User: The target is a DUF1330 domain-containing protein from Paenibacillus. Its sequence, possibly a single domain, is: MYICFAEYCITPEHRQAYLAYSAQVARQGESAPTIYEGTDQPNVFVELWTAPTEAEAEVIKQERLSEQSPWHRIKEWVEGGEAKVHVWTFRPISSAIPE

The starting design is a 76-residue minibinder: SPSARIIPIRPIVDRDGMRLYVLLLRDGRRVLLIIVGDDRVDLFEASRDDDEPGPFTPEETAALRDRALARVRARQ

Structure prediction before any mutation:
Amino acid sequence: MYICFAEYCITPEHRQAYLAYSAQVARQGESAPTIYEGTDQPNVFVELWTAPTEAEAEVIKQERLSEQSPWHRIKEWVEGGEAKVHVWTFRPISSAIPE
Amino acid sequence: SPSARIIPIRPIVDRDGMRLYVLLLRDGRRVLLIIVGDDRVDLFEASRDDDEPGPFTPEETAALRDRALARVRARQ
């Protein structure tokens, strides 16, 4: 299993707009991440996207950063803007044992 | 070997029996660590553009897992 991981801090003033929008986009899309809020870090959010291959995780990352993705618009509510939307791809350690 | 900065004092996410950490190692490698319950630990390595150390050795992986489990057990 491979992961595309996105992390950002939503400004407090935009929290409700973010929650409503992300729920709407998740319902309307063909794929959606699992979204977590930081347990002791209010307004810090993590998107976990899963993929069966590293190449597909990289495609997800490129689409997530694309202006055509409905998720890209979230930068409008991020503290520090687009530069503070942190996105990485992750591969399993011990690549000989995929899930 | 991993330093004290490998596993933060608390996870970014701690809910439903799952803890999630993002660790920055001293050699620049970034690790996503997912702990489920008392004994399941999943480790993931981030891609980098600069010179990257080789894959984690079995010893490094075991040390990361052991430290994560020890911190879970010490809290409760």

What site does it occupy?

Expert: It covers a largely hydrophobic sheet surface that includes target Ile3, Phe5, Tyr36, Trp88 and Phe90. The binder's fourth strand pairs with the target strand around Arg91 and Ile93, while its first strand meets the target loop at Thr39. All structures and outcomes here are computational predictions, with no experimental measurements behind them. Each round is compared with the parent, the best design so far.

User: What happens with the binder replacements R10H, D14F and E52W?

Expert: The variant ranks lower. In the parent's first strand, Arg10 forms a salt bridge with target Asp40, and Asp14 touches target Thr39; the binder's loop residue Glu52 has no stable contact. A shorter, mostly neutral histidine probably sacrifices the bridge, but the variant cannot be placed reliably, so its contacts are unknown.

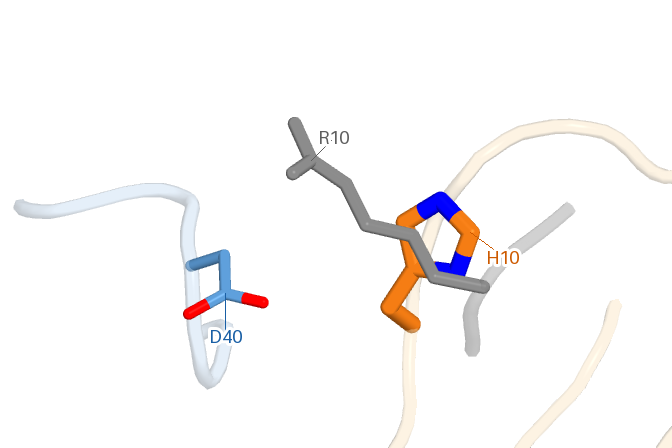
R10H is overlaid on the parent's pose near target Asp40, with the old side chain gray, the new one orange and target residues blue. Each close-up shows one of several predicted models, with close polar atoms joined by dashes; the text follows the consensus of the predictions, so the two can differ.

User: And P8E, E45V and R48P?

Expert: They bring a large predicted gain, and all three pass into the new parent. Binder Val45 gives up glutamate's salt bridge and packing with target Arg91, but keeps the backbone hydrogen bond to it and still rests against target Ile93. Valine favors strands, so it may steady this pairing. Binder position 8 still makes no lasting contact, and loop residue Pro48 only grazes target Arg91.

Elsewhere, binder Arg10 now bridges to target Glu7, Pro11 makes a backbone hydrogen bond to target Gln41, and Ile12 meets target Val46. No single replacement can be credited.

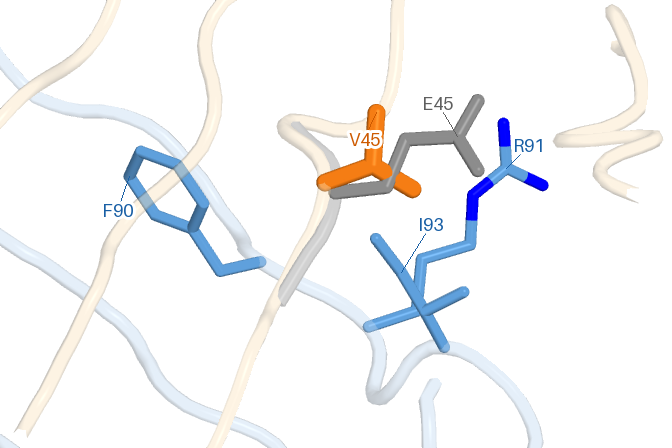
E45V is shown with target Phe90, Arg91 and Ile93.

User: How do R10G, I12P and T61I fare?

Expert: They underperform heavily in silico, with no dependable pose. Glycine removes the charge that paired with target Glu7. Binder Ile12 bonded backbone to backbone with target Thr39, and proline, which lacks an amide hydrogen, may disrupt that arrangement. The helix replacement also alters a residue that touched target Ile93.

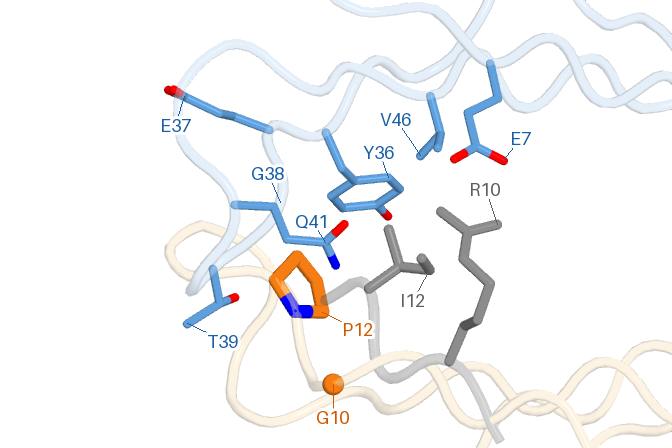
I12P and R10G are overlaid on the parent's pose near target Glu7, Thr39 and Val46.

User: What about I12L, M18Y and R30H?

Expert: This round ranks far lower, and its placement is uncertain. In the parent, Ile12 contacts target Val46, second-strand Met18 contacts target Tyr36, and third-strand Arg30 lies against target Trp88 and Phe90. Leucine's different branching or histidine's shorter reach could spoil the fit, but the effects cannot be separated.

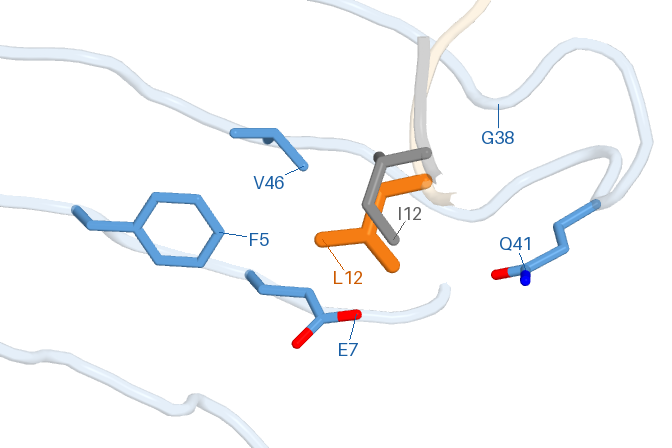
I12L appears with target Phe5, Glu7 and Val46.

User: What do E8F, D14E and R75A do?

Expert: The ranking is essentially unchanged, so the parent stays. Binder Glu14 keeps the hydrogen bond to target Thr39, as suits a bond made through the backbone. Binder positions 8 and 75 have no persistent contact before or after, and new packing between binder Val41 and target Pro98 brings no evident net benefit.

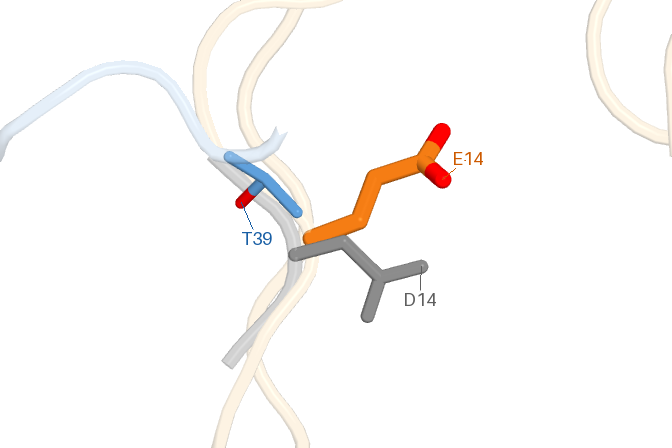
D14E is shown beside target Thr39.

User: And F44M, A46Y and F56I?

Expert: The predicted loss is large, and no clear pose emerges. The parent's Phe44 sits centrally among target Met1, Ile3, Phe90, Arg91 and Pro92, a space that flexible methionine may fill poorly. Tyrosine could crowd the spot where binder Ala46 meets target Trp88 and Phe90, while F56I removes a loop's aromatic ring from target Ile93.

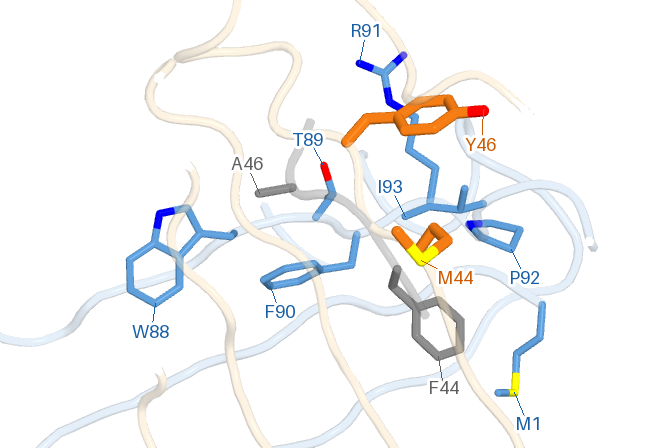
F44M and A46Y are overlaid on the parent's pose near target Trp88, Phe90 and Pro92.

User: What comes of R15W, L32M and F44L?

Expert: They rank far lower, with the new contacts unresolved. Binder Arg15 only brushed the target, but third-strand Leu32 nestled against target Ile3, Phe5 and Phe90, sharing that patch with binder Phe44. Both core replacements remain hydrophobic, suggesting that shape matters too, although the bulky tryptophan could contribute.

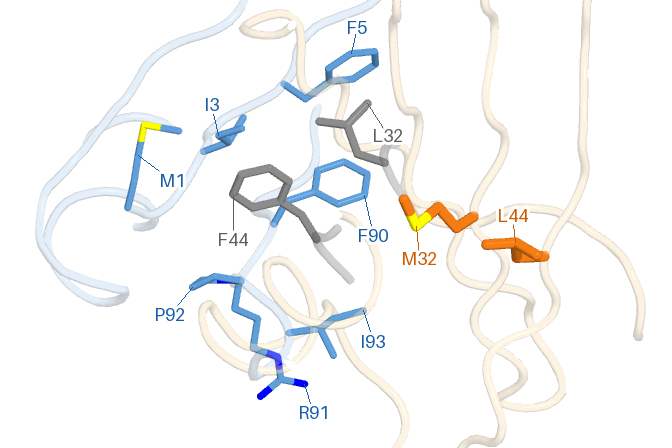
F44L and L32M are overlaid on the parent's pose near target Ile3, Phe5 and Phe90.

User: How about R30E, V45D and T61I?

Expert: The variant underperforms badly in silico and has no trustworthy pose. Binder Arg30 lay along target Trp88 and Phe90, while Val45 and Thr61 both met target Ile93. Aromatic faces generally suit arginine better than glutamate, and aspartate is a poor strand former, so either acid could be responsible.

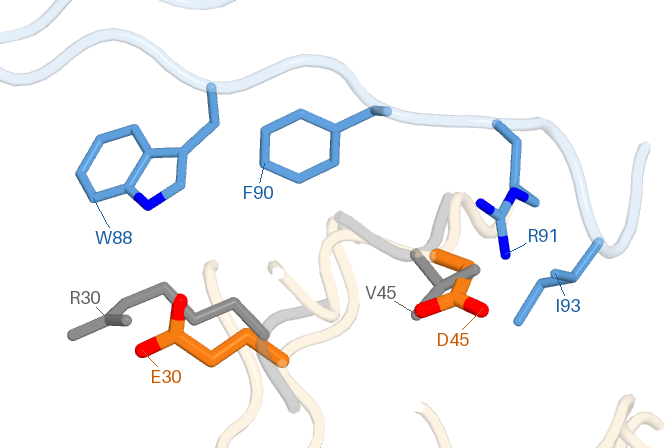
V45D and R30E appear with target Trp88, Phe90, Arg91 and Ile93.

User: And D14L, L32T and V45R?

Expert: A large predicted loss results, and the binder shifts. Its small, polar Thr32 merely skims target Phe90, losing leucine's packing on target Ile3 and Phe5, while binder Val31 and Leu33 move onto the patch. Binder Arg45 retains valine's contacts, but Leu14 detaches, and the first strand loses its links to target Tyr36, Thr39 and Gln41. An underfilled core may drive the rearrangement.

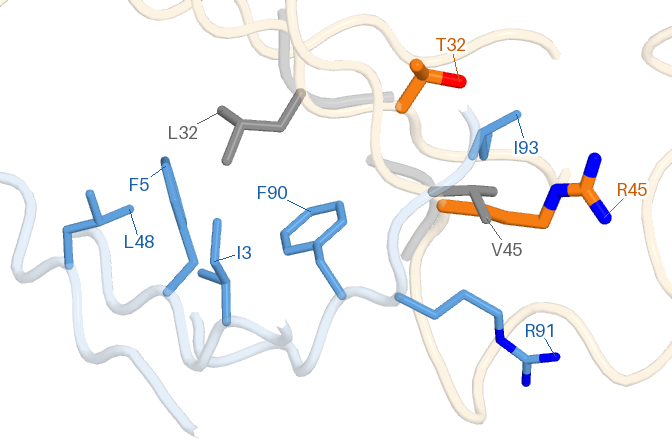
V45R and L32T are shown with target Ile3, Phe5, Phe90 and Arg91.

User: What happens with V13L, V31Y and P58W?

Expert: The design ranks far lower and cannot be positioned with confidence. Binder Val13 rested on target Tyr36, Val31 hardly reached target Phe90, and helical Pro58 had no regular partner. Larger side chains might disturb the interface or the fold; the contacts do not settle the cause.

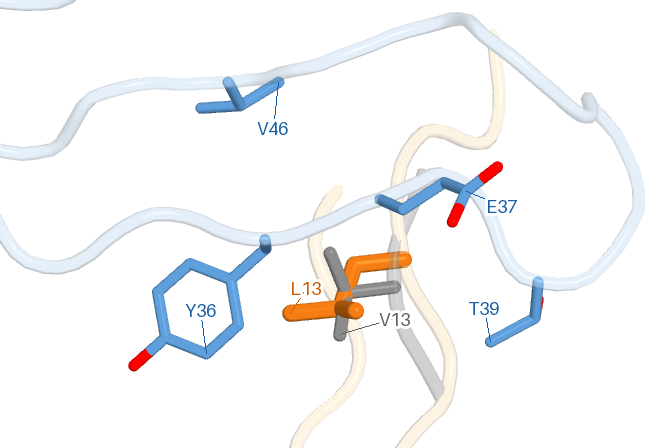
V13L appears with target Tyr36, Thr39 and Val46.

User: What about R10G, M18Y and F44H?

Expert: They give a large predicted loss, without a reliable pose. Binder position 10 can no longer bridge to target Glu7, and a smaller, polar ring replaces Phe44 in the hydrophobic center. Either could explain the result, which leaves the effect of tyrosine beside target Tyr36 unknown.

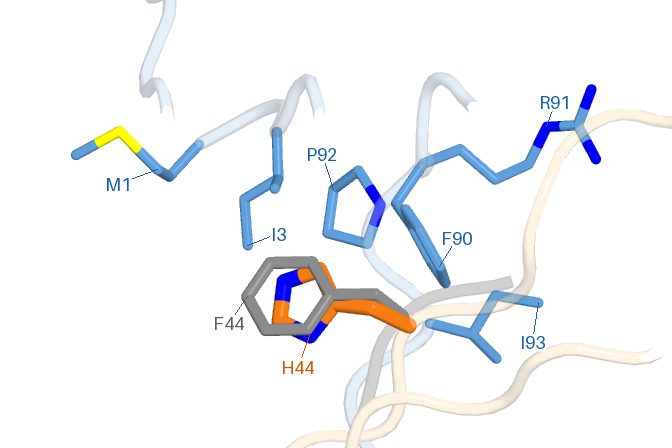
F44H is shown among target Met1, Ile3, Phe90 and Pro92.

User: How do V31I, V45A and A46D compare?

Expert: They underperform by a wide margin in silico, leaving the pose uncertain. Binder Val31 had only a marginal contact, so the fourth strand seems the likelier cause. Alanine offers target Ile93 less surface than valine, and aspartate puts a charge where a methyl group met target Trp88 and Phe90.

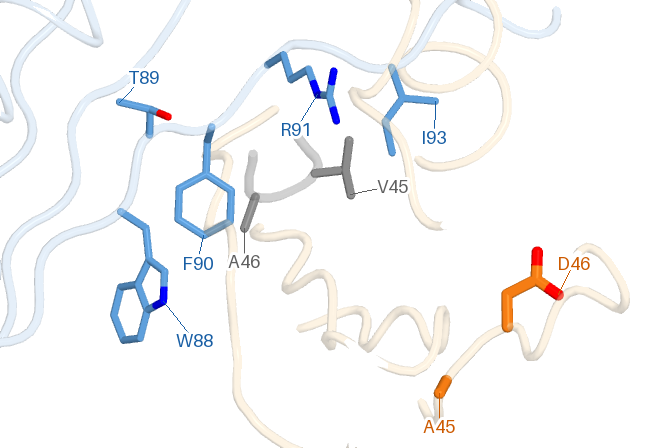
V45A and A46D are overlaid on the parent's pose near target Trp88, Phe90 and Ile93.

User: And M18Y, G37D and E52D?

Expert: This variant outperforms the parent in silico and takes its place. Binder Glu52 scarcely touched target Arg91, whereas Asp52 forms a salt bridge with it from the loop. Binder Tyr18 lies against target Tyr36 as methionine did, now offering an aromatic ring, and loop position 37 remains without a stable contact. The bridge and the ring are plausible contributors, though neither is isolated. M18Y also appeared in two large losses, which therefore probably arose from its companions.

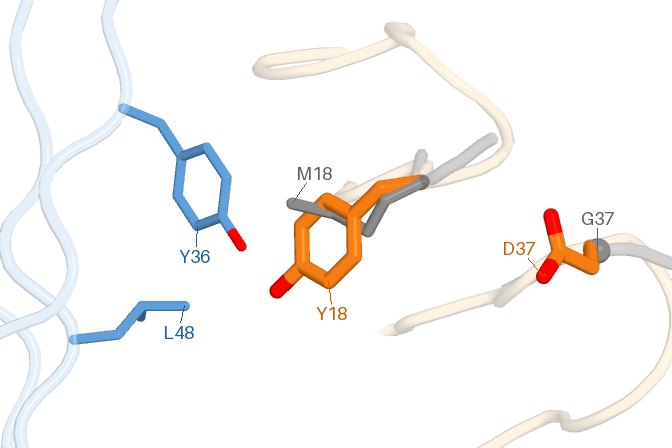
M18Y and G37D are shown with target Tyr36 and Leu48.

User: What do R40I, V41M and V45Q do?

Expert: They rank far lower, with no well-defined complex. Along the parent's fourth strand, Arg40 brushes target Pro98, Val41 packs against it, and Val45 meets target Arg91 and Ile93. Exchanging both branched valines for longer, flexible side chains may loosen the strand and its packing.

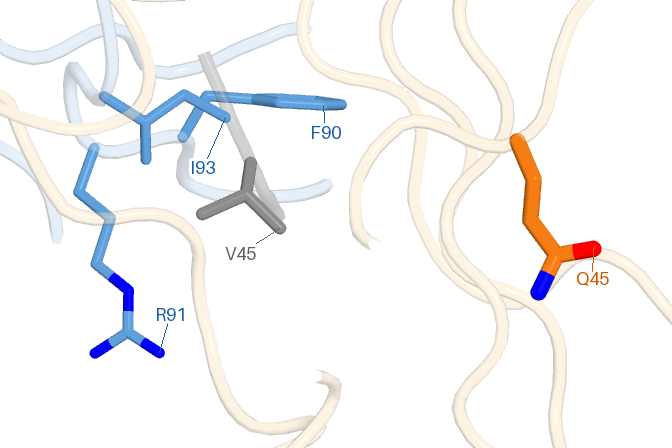
V45Q is overlaid on the parent's pose near target Phe90, Arg91 and Ile93.

User: How about D38F, D39M and R40Y?

Expert: The round is a large predicted loss, and placement is unreliable. Binder Asp38 had no lasting contact, while Asp39 and Arg40 lightly touched the target's tail around Pro98, so the contacts explain little. Replacing charges with bulky, hydrophobic groups might destabilize the turn into the fourth strand.

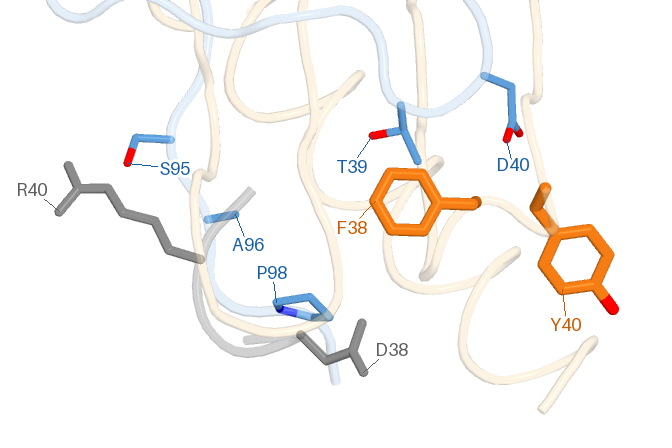
R40Y and D38F are overlaid on the parent's pose near target Asp40, Ser95 and Pro98.

User: And D14L, R30I and D52L?

Expert: In silico, they underperform sharply. Binder Leu52 loses the salt bridge to target Arg91, and Leu14 loses the hydrogen bond to target Thr39. Binder Ile30 still covers target Trp88 and Phe90, but Pro11 parts from target Gln41 and Ala46 from target Trp88. The missing polar links probably contribute.

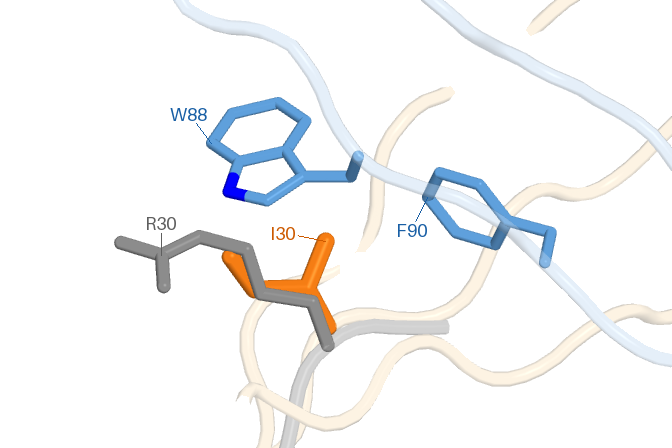
R30I appears beside target Trp88 and Phe90.

User: What comes of R10H, V13Y and L43R?

Expert: They rank far lower, and the new contacts cannot be assigned. Binder Leu43 both packed against and made backbone bonds with target Ile93 and Ser94, a setting that may not suit a charge. Histidine probably forfeits the bridge to target Glu7, and tyrosine may crowd target Tyr36 where valine fitted.

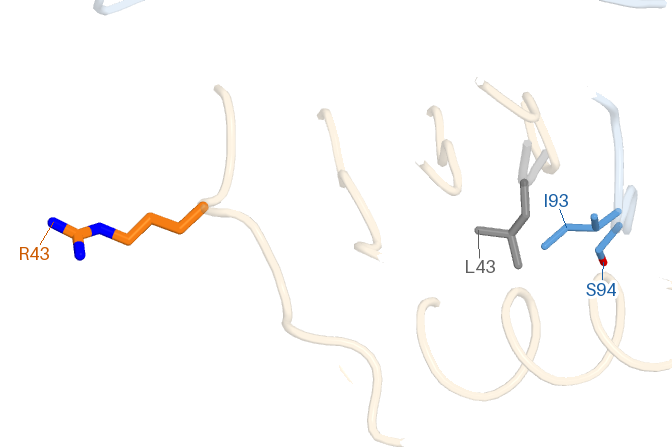
L43R is overlaid on the parent's pose near target Ile93 and Ser94.

User: What about P11H, D38L and R65S?

Expert: The predicted loss is large, with no convincing pose. Binder Pro11 may have held its backbone ready to bond with target Gln41, and serine is probably too short to reproduce the hydrogen bond from helical Arg65 to target Ser94. Binder Asp38 had no steady partner, so any effect there may be indirect.

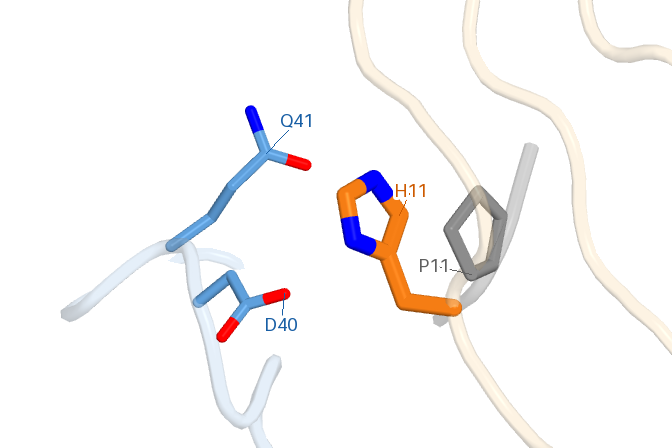
P11H is shown with target Asp40 and Gln41.

User: Which design is best overall?

Expert: The one carrying P8E, M18Y, G37D, E45V, R48P and E52D ranks far higher than the start and has a confidently predicted interface. Its sequence is: SPSARIIEIRPIVDRDGYRLYVLLLRDGRRVLLIIVDDDRVDLFVASPDDDDPGPFTPEETAALRDRALARVRARQ

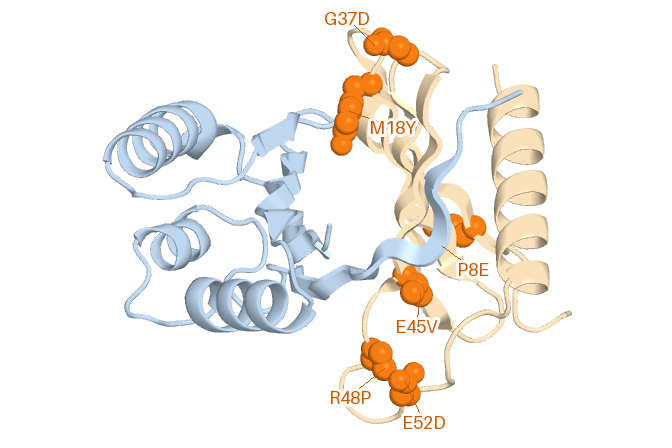
The whole final complex shows the target in pale blue and the binder in pale orange, with side chains that differ from the start as orange spheres.

User: What does this target want from a binder?

Expert: Replacements came in groups, so individual preferences are inferences. The predictions favor a closely fitted hydrophobic center, with binder Leu32 and aromatic Phe44 over target Ile3 and Phe90, and small Ala46 and long Arg30 against target Trp88. Nonpolar Leu43 and Val45 on the binder pair their backbones with the target strand and cover its Ile93.

Around that center, they favor binder Pro11, Ile12 and Asp14 bonding to the target loop, Val13 and Tyr18 against target Tyr36, and polar partners at the rim: Arg10 for target Glu7, Asp52 for target Arg91 and Arg65 for target Ser94. They disfavor reshaping the core or making it polar, weakening the paired strand, and trading the rim's charged residues for hydrophobic bulk.